Student: The target is a bacterial ABC transporter ATPase: MNYKELPDHSRVWIYQSSRELSDKELTHIQQLGQHFIDNWATHGKALKASLDVFHKRFIVLFADEMAVKASGCSIDSSVHFFKELEGVFDIQLFDRMQIAFKDPSTGEITTKAMHQLVEEVEKGELPNDLKIFNNLVDTKEEFENKWEVPLMESWLAQSLQNTKS

The starting minibinder is: MDWLALGRALMEEYRRDAPRMSRADKEELERLFRRAKVELEKGSLEGRVLAVAIKHTIMKIRRNM

Predicted structure:
């Protein structure tokens, strides 16, 4: 199932790779992901879900929880799957302190520690309209509309020290 | 903003909500809180950013409980 076929309220989990994935790795992840999705269930009921990769870096799980709600055990099994991917591809997928953004000079997606990013924006070394990836979006609607946003429109803006000016 | 006070308030919210959270969500928040405690006590920029990150992570989890 393509994620675009899921409703706007579908829940989203975004896993950011520590590095860009090769085309061969993308194909392998899609195959492993499809196998996981085909077997992903809550209390014997299959979840209505998809797993897709974006920008050769983000592995994204979608589920229509109005159809079948993921249990704690089902969520734990998804976490186990992503931990297996870390081992297979020698990547980190659980580092929530790394913010992906578009480098303003190259347009390429790269990452920095959250606090380093905030510091560089406060010092004027990066622009305040820097495009970041807000991996805390919760629904497919938010993923499609609010995932890539200017830093000043994201939750990170609350951490800036503009309260002094 | 008193970022240490924010961090303490977020821990109290976490303790109240934790029994209703998945194991994965609890593990994620506990990793963030452990780092946040160290950095907020130092008064570092990282502590400030972690407190904001924890706040929004709790908000996301609460919407899905």
């Amino acid at each position: 199932m393509n994620y675009k076929e899921l409703p706007d309220h579908s829940r989203v989990w975004i896993y950011q790779s520590s590095r860009e994935l090769s085309d061969k790795e993308l194909t392998h992840i899609q195959q492993l992901g499809q196998h996981f999705i085909d077997n992903w269930a809550t209390h014997g009921k299959a979840l209505k879900a998809s797993l897709d990769v974006f920008h050769k870096r983000f592995i994204v799980l979608f589920a229509d929880e109005m159809a079948v709600k993921a249990s704690g055990c089902s969520i734990d099994s998804s976490v186990h799957f992503f931990k297996e991917l870390e081992g297979v591809f020698d990547i980190q997928l659980f580092d929530r302190m790394q913010i992906a953004f578009k480098d303003p000079s190259t347009g390429e997606i790269t990452t920095k520690a959250m606090h380093q990013l905030v510091e560089e924006v406060e010092k004027g070394e990066l622009p305040n309209d820097l495009k970041i990836f807000n991996n805390l979006v919760d629904t497919k609607e938010e993923f499609e509309n609010k995932w890539e946003v200017p830093l000043m429109e994201s939750w990170l803006a609350q951490s800036l020290q503009n309260t002094k000016s | 903003m008193d970022w240490l006070a924010l961090g303490r308030a977020l821990m109290e919210e976490y303790r109240r909500d934790a029994p209703r959270m998945s194991r994965a969500d609890k593990e994620e928040l506990e990793r963030l809180f452990r780092r946040a405690k160290v950095e907020l006590e130092k008064g570092s920029l990282e502590g400030r950013v972690l407190a904001v990150a924890i706040k929004h992570t709790i908000m996301k989890i609460r919407r899905n409980m």

Tutor: Every structure and binding effect we discuss is a computed prediction, and none has been measured.

Student: What does A24N do in the binder's second helix?

Tutor: Predicted affinity is about the same. Alanine rests against the target's V79, and the larger, polar asparagine does so too, without adding a steady hydrogen bond. The starting design remains the incumbent, our running best.

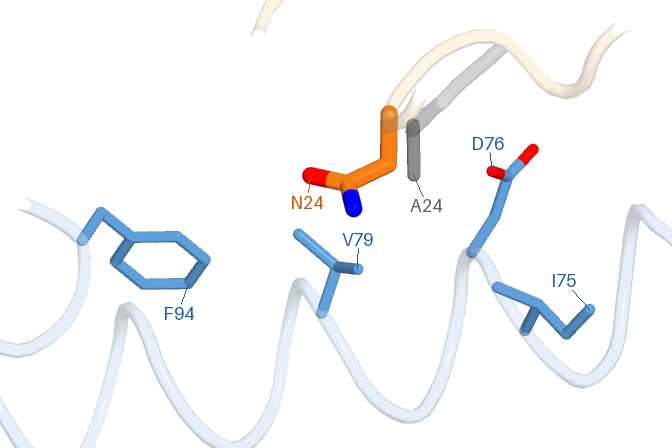
A24N near target I75, D76 and V79, with the old side chain gray, the new one orange and target residues blue. The close-ups each come from a single predicted structure, whose polar contacts are dashed; the text counts only contacts that most of the models share.

Student: What about W3N, in the first helix?

Tutor: The modelled interaction gets much weaker. Tryptophan only grazes the target's Q158, and asparagine makes no lasting contact. So small a loss hardly explains the result; perhaps the large ring supports the binder's own fold.

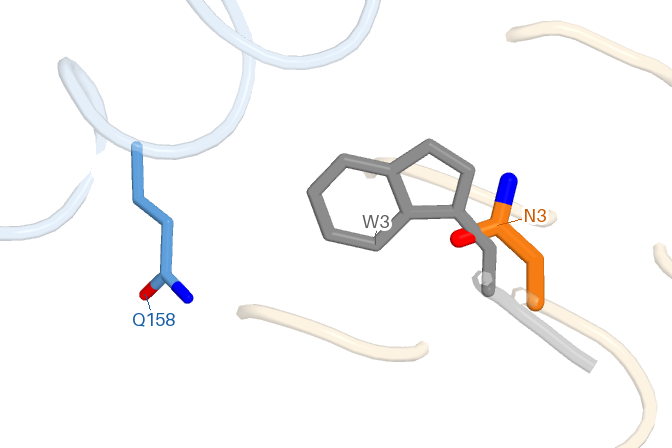
W3N beside target Q158.

Student: How do L50Y, K55H and N64A fare together?

Tutor: They give a poorer predicted binder. In the third helix, Y50 lies against the target's M97 as leucine did, but H55 loses lysine's hydrogen bond to Q158. In the tail, A64 gives up packing against target R11 and a hydrogen bond to D138, bonding to K69 through its backbone instead. The lost polar contacts may matter, though no mutation is isolated.

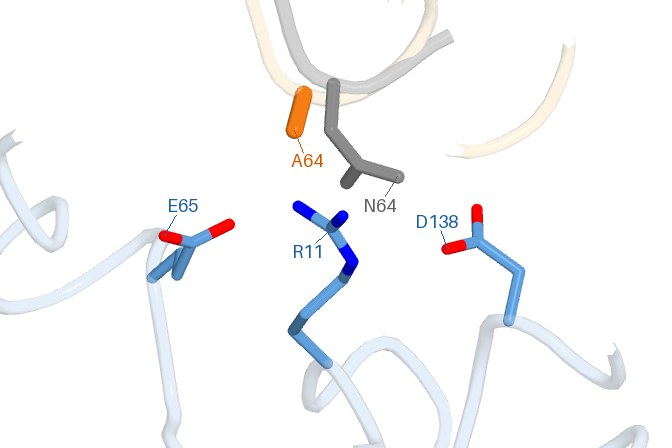
N64A with target R11, E65 and D138.

Student: And A18G, L32K and M65L?

Tutor: This is expected to be a far weaker binder, and it docks differently. Position 18, in the first helix, has no steady contact either way. L32 in the second helix and M65 at the tip lose faint contacts with target M97 and K69, respectively. Glycine can destabilize a helix, and lysine removes a hydrophobic surface, but either explanation is conjecture.

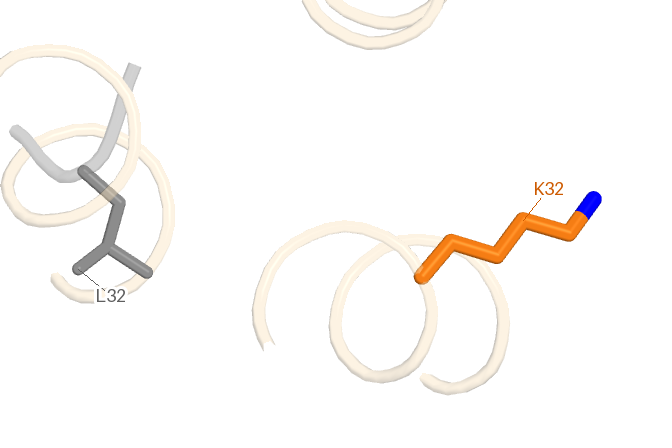
L32K, with the old binder laid onto the new pose and no target residue close enough to draw.

Student: What happens with L45K, in the third helix?

Tutor: Predicted affinity is lower. Leucine packs against H115 and E119 on a target helix, whereas lysine forms a salt bridge with E122. Binder E27 also pairs with target K83. Apparently these exposed charge pairs do not make up for the lost hydrophobic packing.

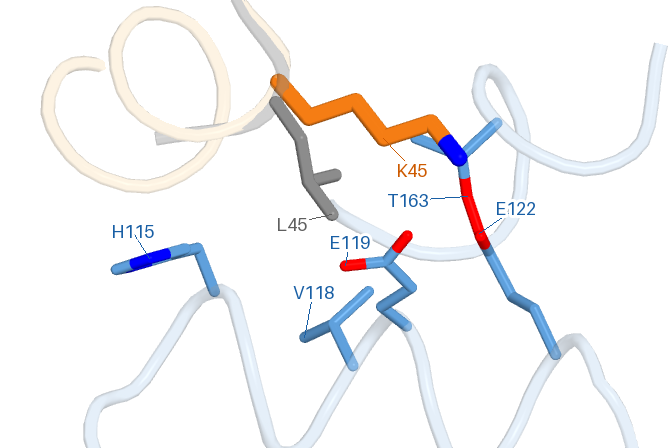
L45K among target H115, V118, E119 and E122.

Student: What does V52I do, further along that helix?

Tutor: The modelled interaction gets weaker. Valine fits against the target's W155, Q158 and S159, while isoleucine keeps W155 and Q158 but loses S159. Both are hydrophobic, so the difference probably lies in shape.

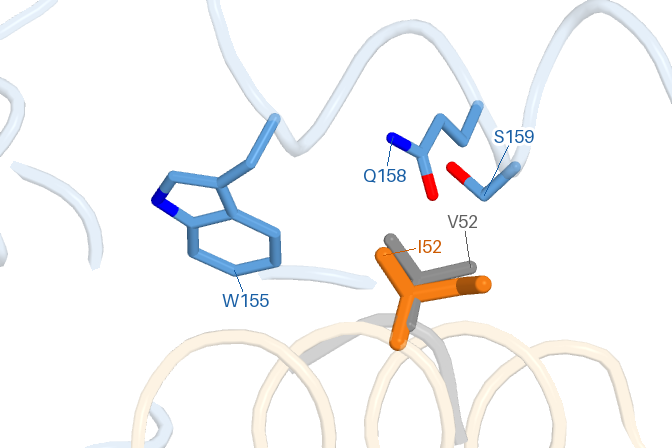
V52I against target W155, Q158 and S159.

Student: How about D25E, in the second helix?

Tutor: It is a much poorer predicted binder. Aspartate only brushes the target's R11, and the longer glutamate reaches it to make a salt bridge. Meanwhile, binder A53 loses contact with target M114. Those changes don't readily explain so large a drop, but they show that a new salt bridge guarantees nothing.

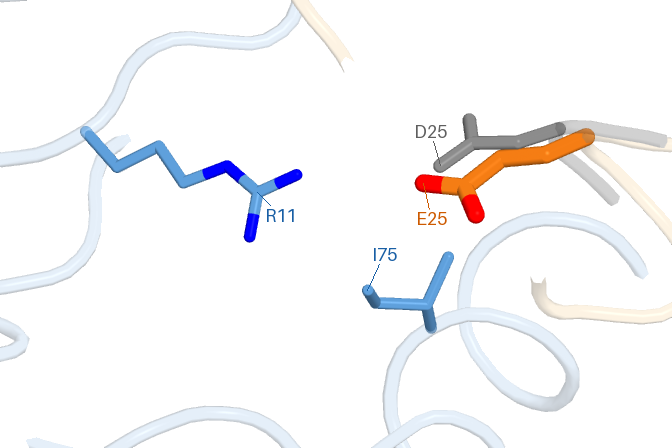
D25E with target R11 and I75.

Student: And V49Q?

Tutor: Predicted affinity is far lower, with no reliable docking arrangement. Valine, in the third helix, nestles against the target's M114, H115 and V118. Glutamine would bring a longer, polar side chain into that largely hydrophobic patch, where its amide would probably lack partners.

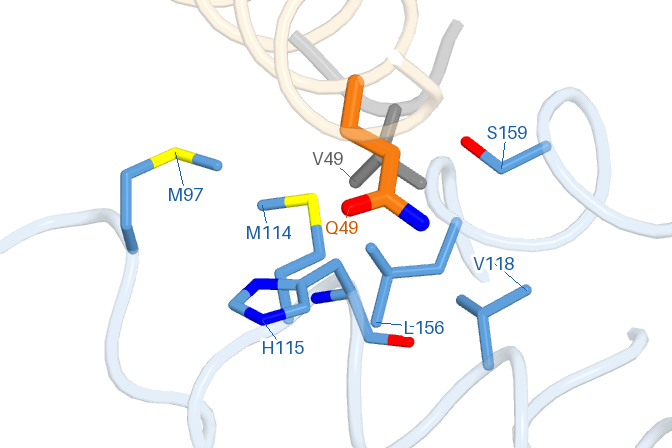
V49Q near target M114, H115 and V118.

Student: What comes of R48Q, V52Y and K55Q, all in the third helix?

Tutor: The modelled interaction gets much weaker, and the binder's placement is uncertain. In the incumbent, R48 forms a salt bridge with target E122 and a hydrogen bond to the S159 backbone, V52 packs by W155, and K55 bonds to Q158. Glutamine cannot supply arginine's charge, and tyrosine may crowd position 52, but the effects cannot be separated.

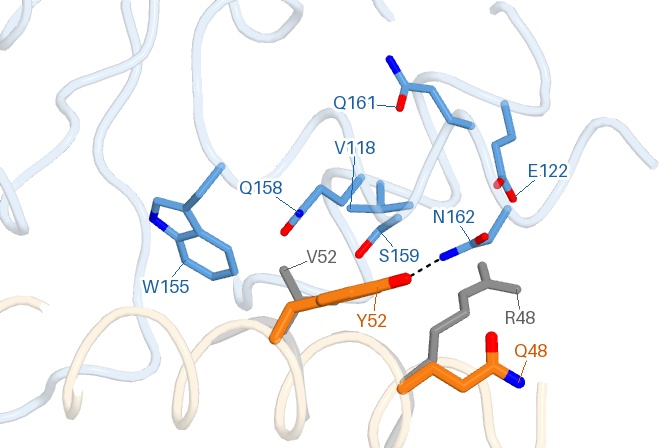
V52Y and R48Q near target E122, W155, Q158 and S159.

Student: What about E28Y with N64R?

Tutor: This is a better predicted binder and becomes the incumbent. In the second helix, Y28 keeps glutamate's packing against target R96 but loses its salt bridge, and binder D25 pairs with R96 instead. R64 goes beyond asparagine's hydrogen bond to target D138, forming salt bridges with E65 and D138 and bonding to the D138 backbone. Those acids plausibly offset the positive R11 alongside. Binder R63 also shifts its salt bridge from D138 to E142. Neither mutation can take the credit alone.

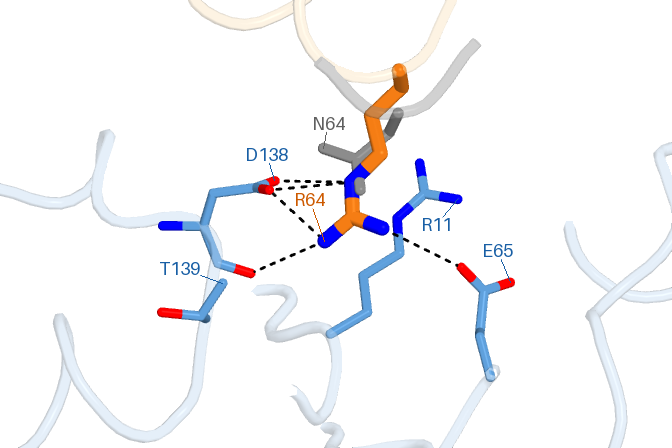
N64R among target R11, E65 and D138.

Student: How does that design respond to A24R and R63Q?

Tutor: Predicted affinity is much lower, and the binder sits differently. A24 lightly touches target R96, while R24 finds no steady partner. R63, ending the third helix, packs against target D138 and pairs with E142; glutamine instead bonds to the N39 backbone. Repulsion from R96 and the lost charge pair could both contribute.

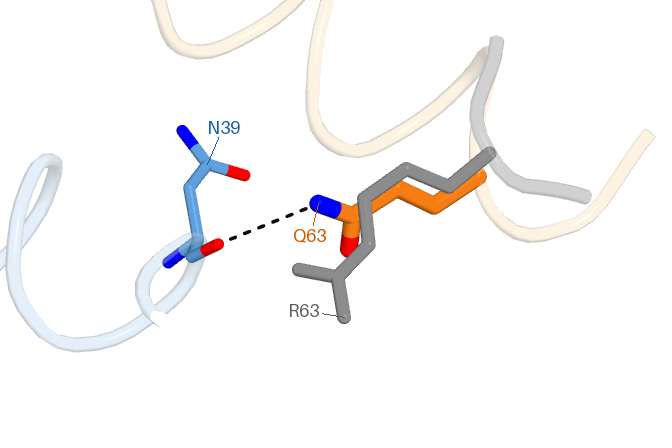
R63Q with target N39, the old binder laid onto the new pose.

Student: And A53R with R64K?

Tutor: That pair is expected to make a much weaker binder. In the third helix, R53 keeps alanine's contacts with target M114 and W155, adding L136 and a hydrogen bond to the R96 backbone. However, it places a charge among hydrophobic residues. K64 stays near the positive R11 while losing the salt bridges to target E65 and D138. Either could be costly.

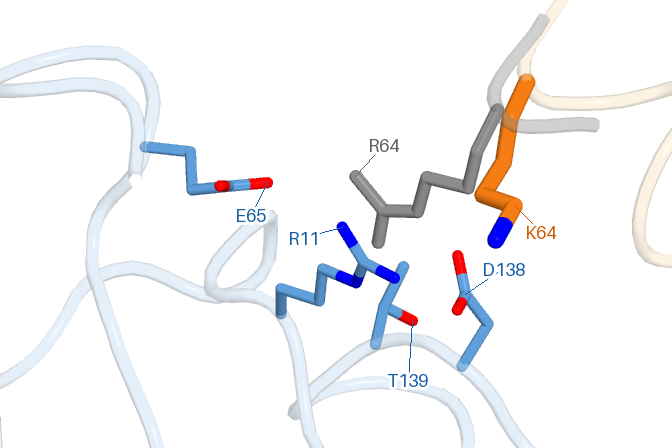
R64K with target R11, E65 and D138.

Student: What do D25H and R48D do?

Tutor: The modelled interaction gets far weaker, with no dependable placement. D25 had paired with target R96, and R48 with target E122. Histidine removes the negative charge at 25, while aspartate at 48 would face another acid. Both changes plausibly disrupt charge matching.

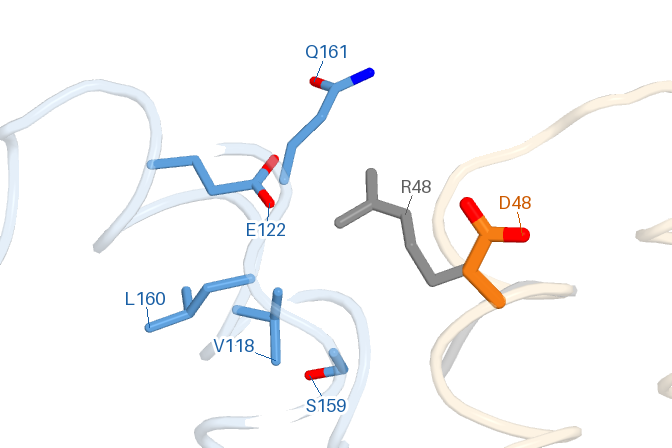
R48D near target E122 and S159, with the variant laid onto the earlier design's pose.

Student: What about Y28R, R35M and R63Y?

Tutor: The result is a far poorer predicted binder, docked another way. Position 28 leaves target R96 and only skims H35. Position 35, in the second helix, loses faint contacts with target M97 and H115. Y63 merely brushes target G44, the E142 salt bridge gone. Arginine facing R96 may be unfavorable, though the blame could be shared.

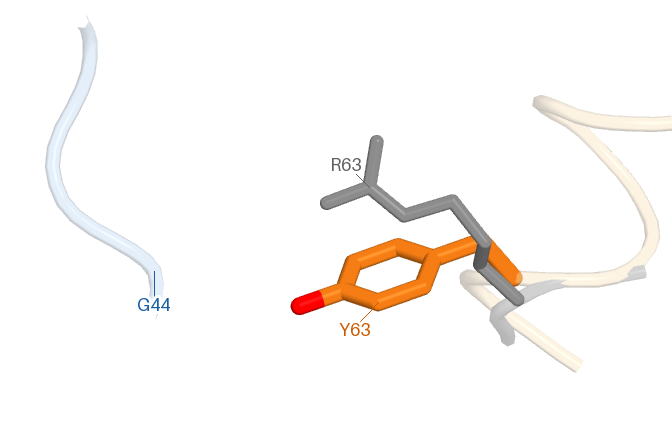
R63Y with target G44, the old binder laid onto the new pose.

Student: And D25V with R63N?

Tutor: Predicted affinity is much lower, and no convincing complex emerges. These neutral replacements cannot make the incumbent's salt bridges to target R96 and E142, respectively. Every replacement at 25 or 63 so far has fared badly, though only D25E came alone.

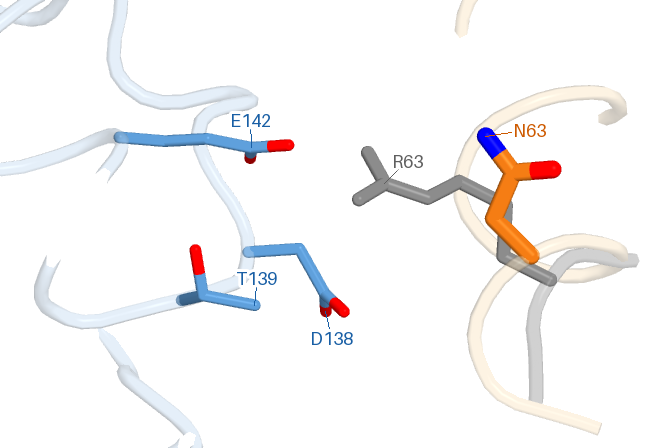
R63N near target D138 and E142, with the variant laid onto the earlier design's pose.

Student: How do E46S, A53T and K60L fare in the third helix?

Tutor: The modelled interaction gets much weaker, and the binder shifts. S46 loses glutamate's packing against target H115 and only grazes E119. T53 keeps target M114 but trades W155 for M97, while L60 touches L136 as lysine did. Binder L45 also leaves H115, and H56 loses its hydrogen bond to Q158. The whole helix seems less well seated.

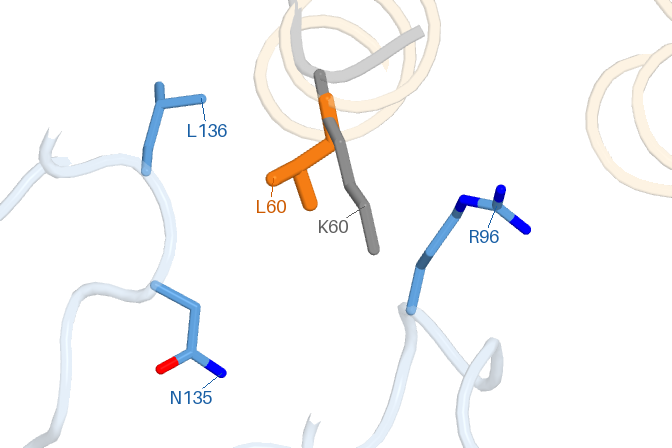
K60L with target R96, N135 and L136, the old binder laid onto the new pose.

Student: What does L45I do?

Tutor: Predicted affinity is higher, making this the incumbent. Isoleucine touches the same target residues that leucine now does: H115, V118 and E119. Nearby, binder V49 gains target L156 and A53 trades M114 for M97, while D25 loses its salt bridge to R96. Unlike lysine, isoleucine preserves the hydrophobic packing, and its branching may seat the helix better.

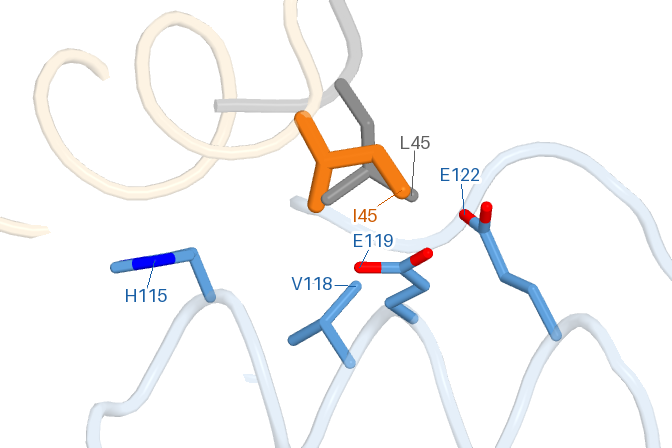
L45I against target H115, V118 and E119.

Student: And R64H?

Tutor: The modelled interaction is essentially unchanged, so R64 stays. Histidine gives up arginine's salt bridges but hydrogen-bonds to and packs against target R11 and D138, probably with less repulsion from R11. Binder R63 also regains its salt bridge to D138. These gains seem to balance the losses.

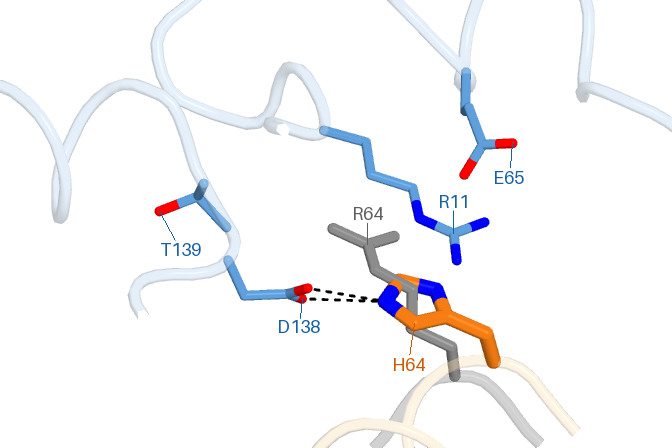
R64H among target R11, E65 and D138.

Student: What about Y28E, V52L and A53Y?

Tutor: Together they are expected to give a stronger binder, which becomes the incumbent. E28 restores the salt bridge to target R96. L52 keeps valine's contacts with W155, Q158 and S159, the last of which isoleucine had lost. Y53 extends alanine's packing against target M97 and W155 to R96, M114 and L136. Binder R48 gains a hydrogen bond to Q161, while K55 loses its bond to Q158. Tyrosine may fill this hollow without arginine's charge or threonine's loss of W155, but its contribution isn't isolated.

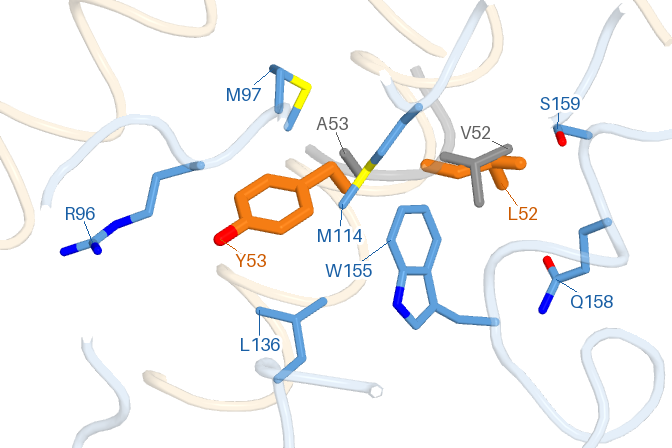
A53Y and V52L against target M97, M114, L136, W155 and S159.

Student: Which design is best overall?

Tutor: That one, carrying L45I, V52L, A53Y and N64R, with E28 restored. It is a far better predicted binder than the start, and its interface is modelled with confidence.

Its sequence is: MDWLALGRALMEEYRRDAPRMSRADKEELERLFRRAKVELEKGSIEGRVLALYIKHTIMKIRRRM

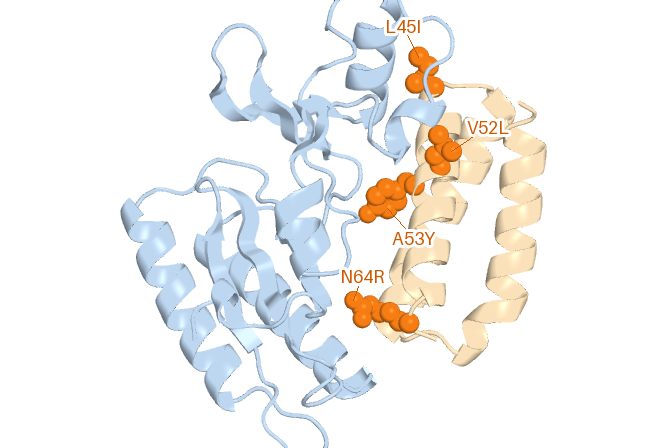
The final complex, with the target pale blue, the binder pale orange and side chains that differ from the start as orange spheres.

Student: What does this target want from a binder?

Tutor: The predictions favor a hydrophobic face on the third helix. I45 and V49 cover the target's H115 and V118, L50 meets M97, and L52 and H56 lie against W155. Y53 offers an uncharged ring to the hollow formed by target M97, M114, L136 and W155. The support for L52 and Y53 comes only from a combined change.

Around that core, they favor matching charges: binder R48 for target E122, E28 for R96, and R23 for D76 in the final model. At 64, arginine or histidine suits the region around target D138.

They argue against lysine at 45, glutamine at 49, isoleucine at 52 and, on combined mutations alone, replacing R48 or R63. They also favor keeping W3 and D25 despite their limited contacts, and against trading good packing for an extra salt bridge they give a clear warning.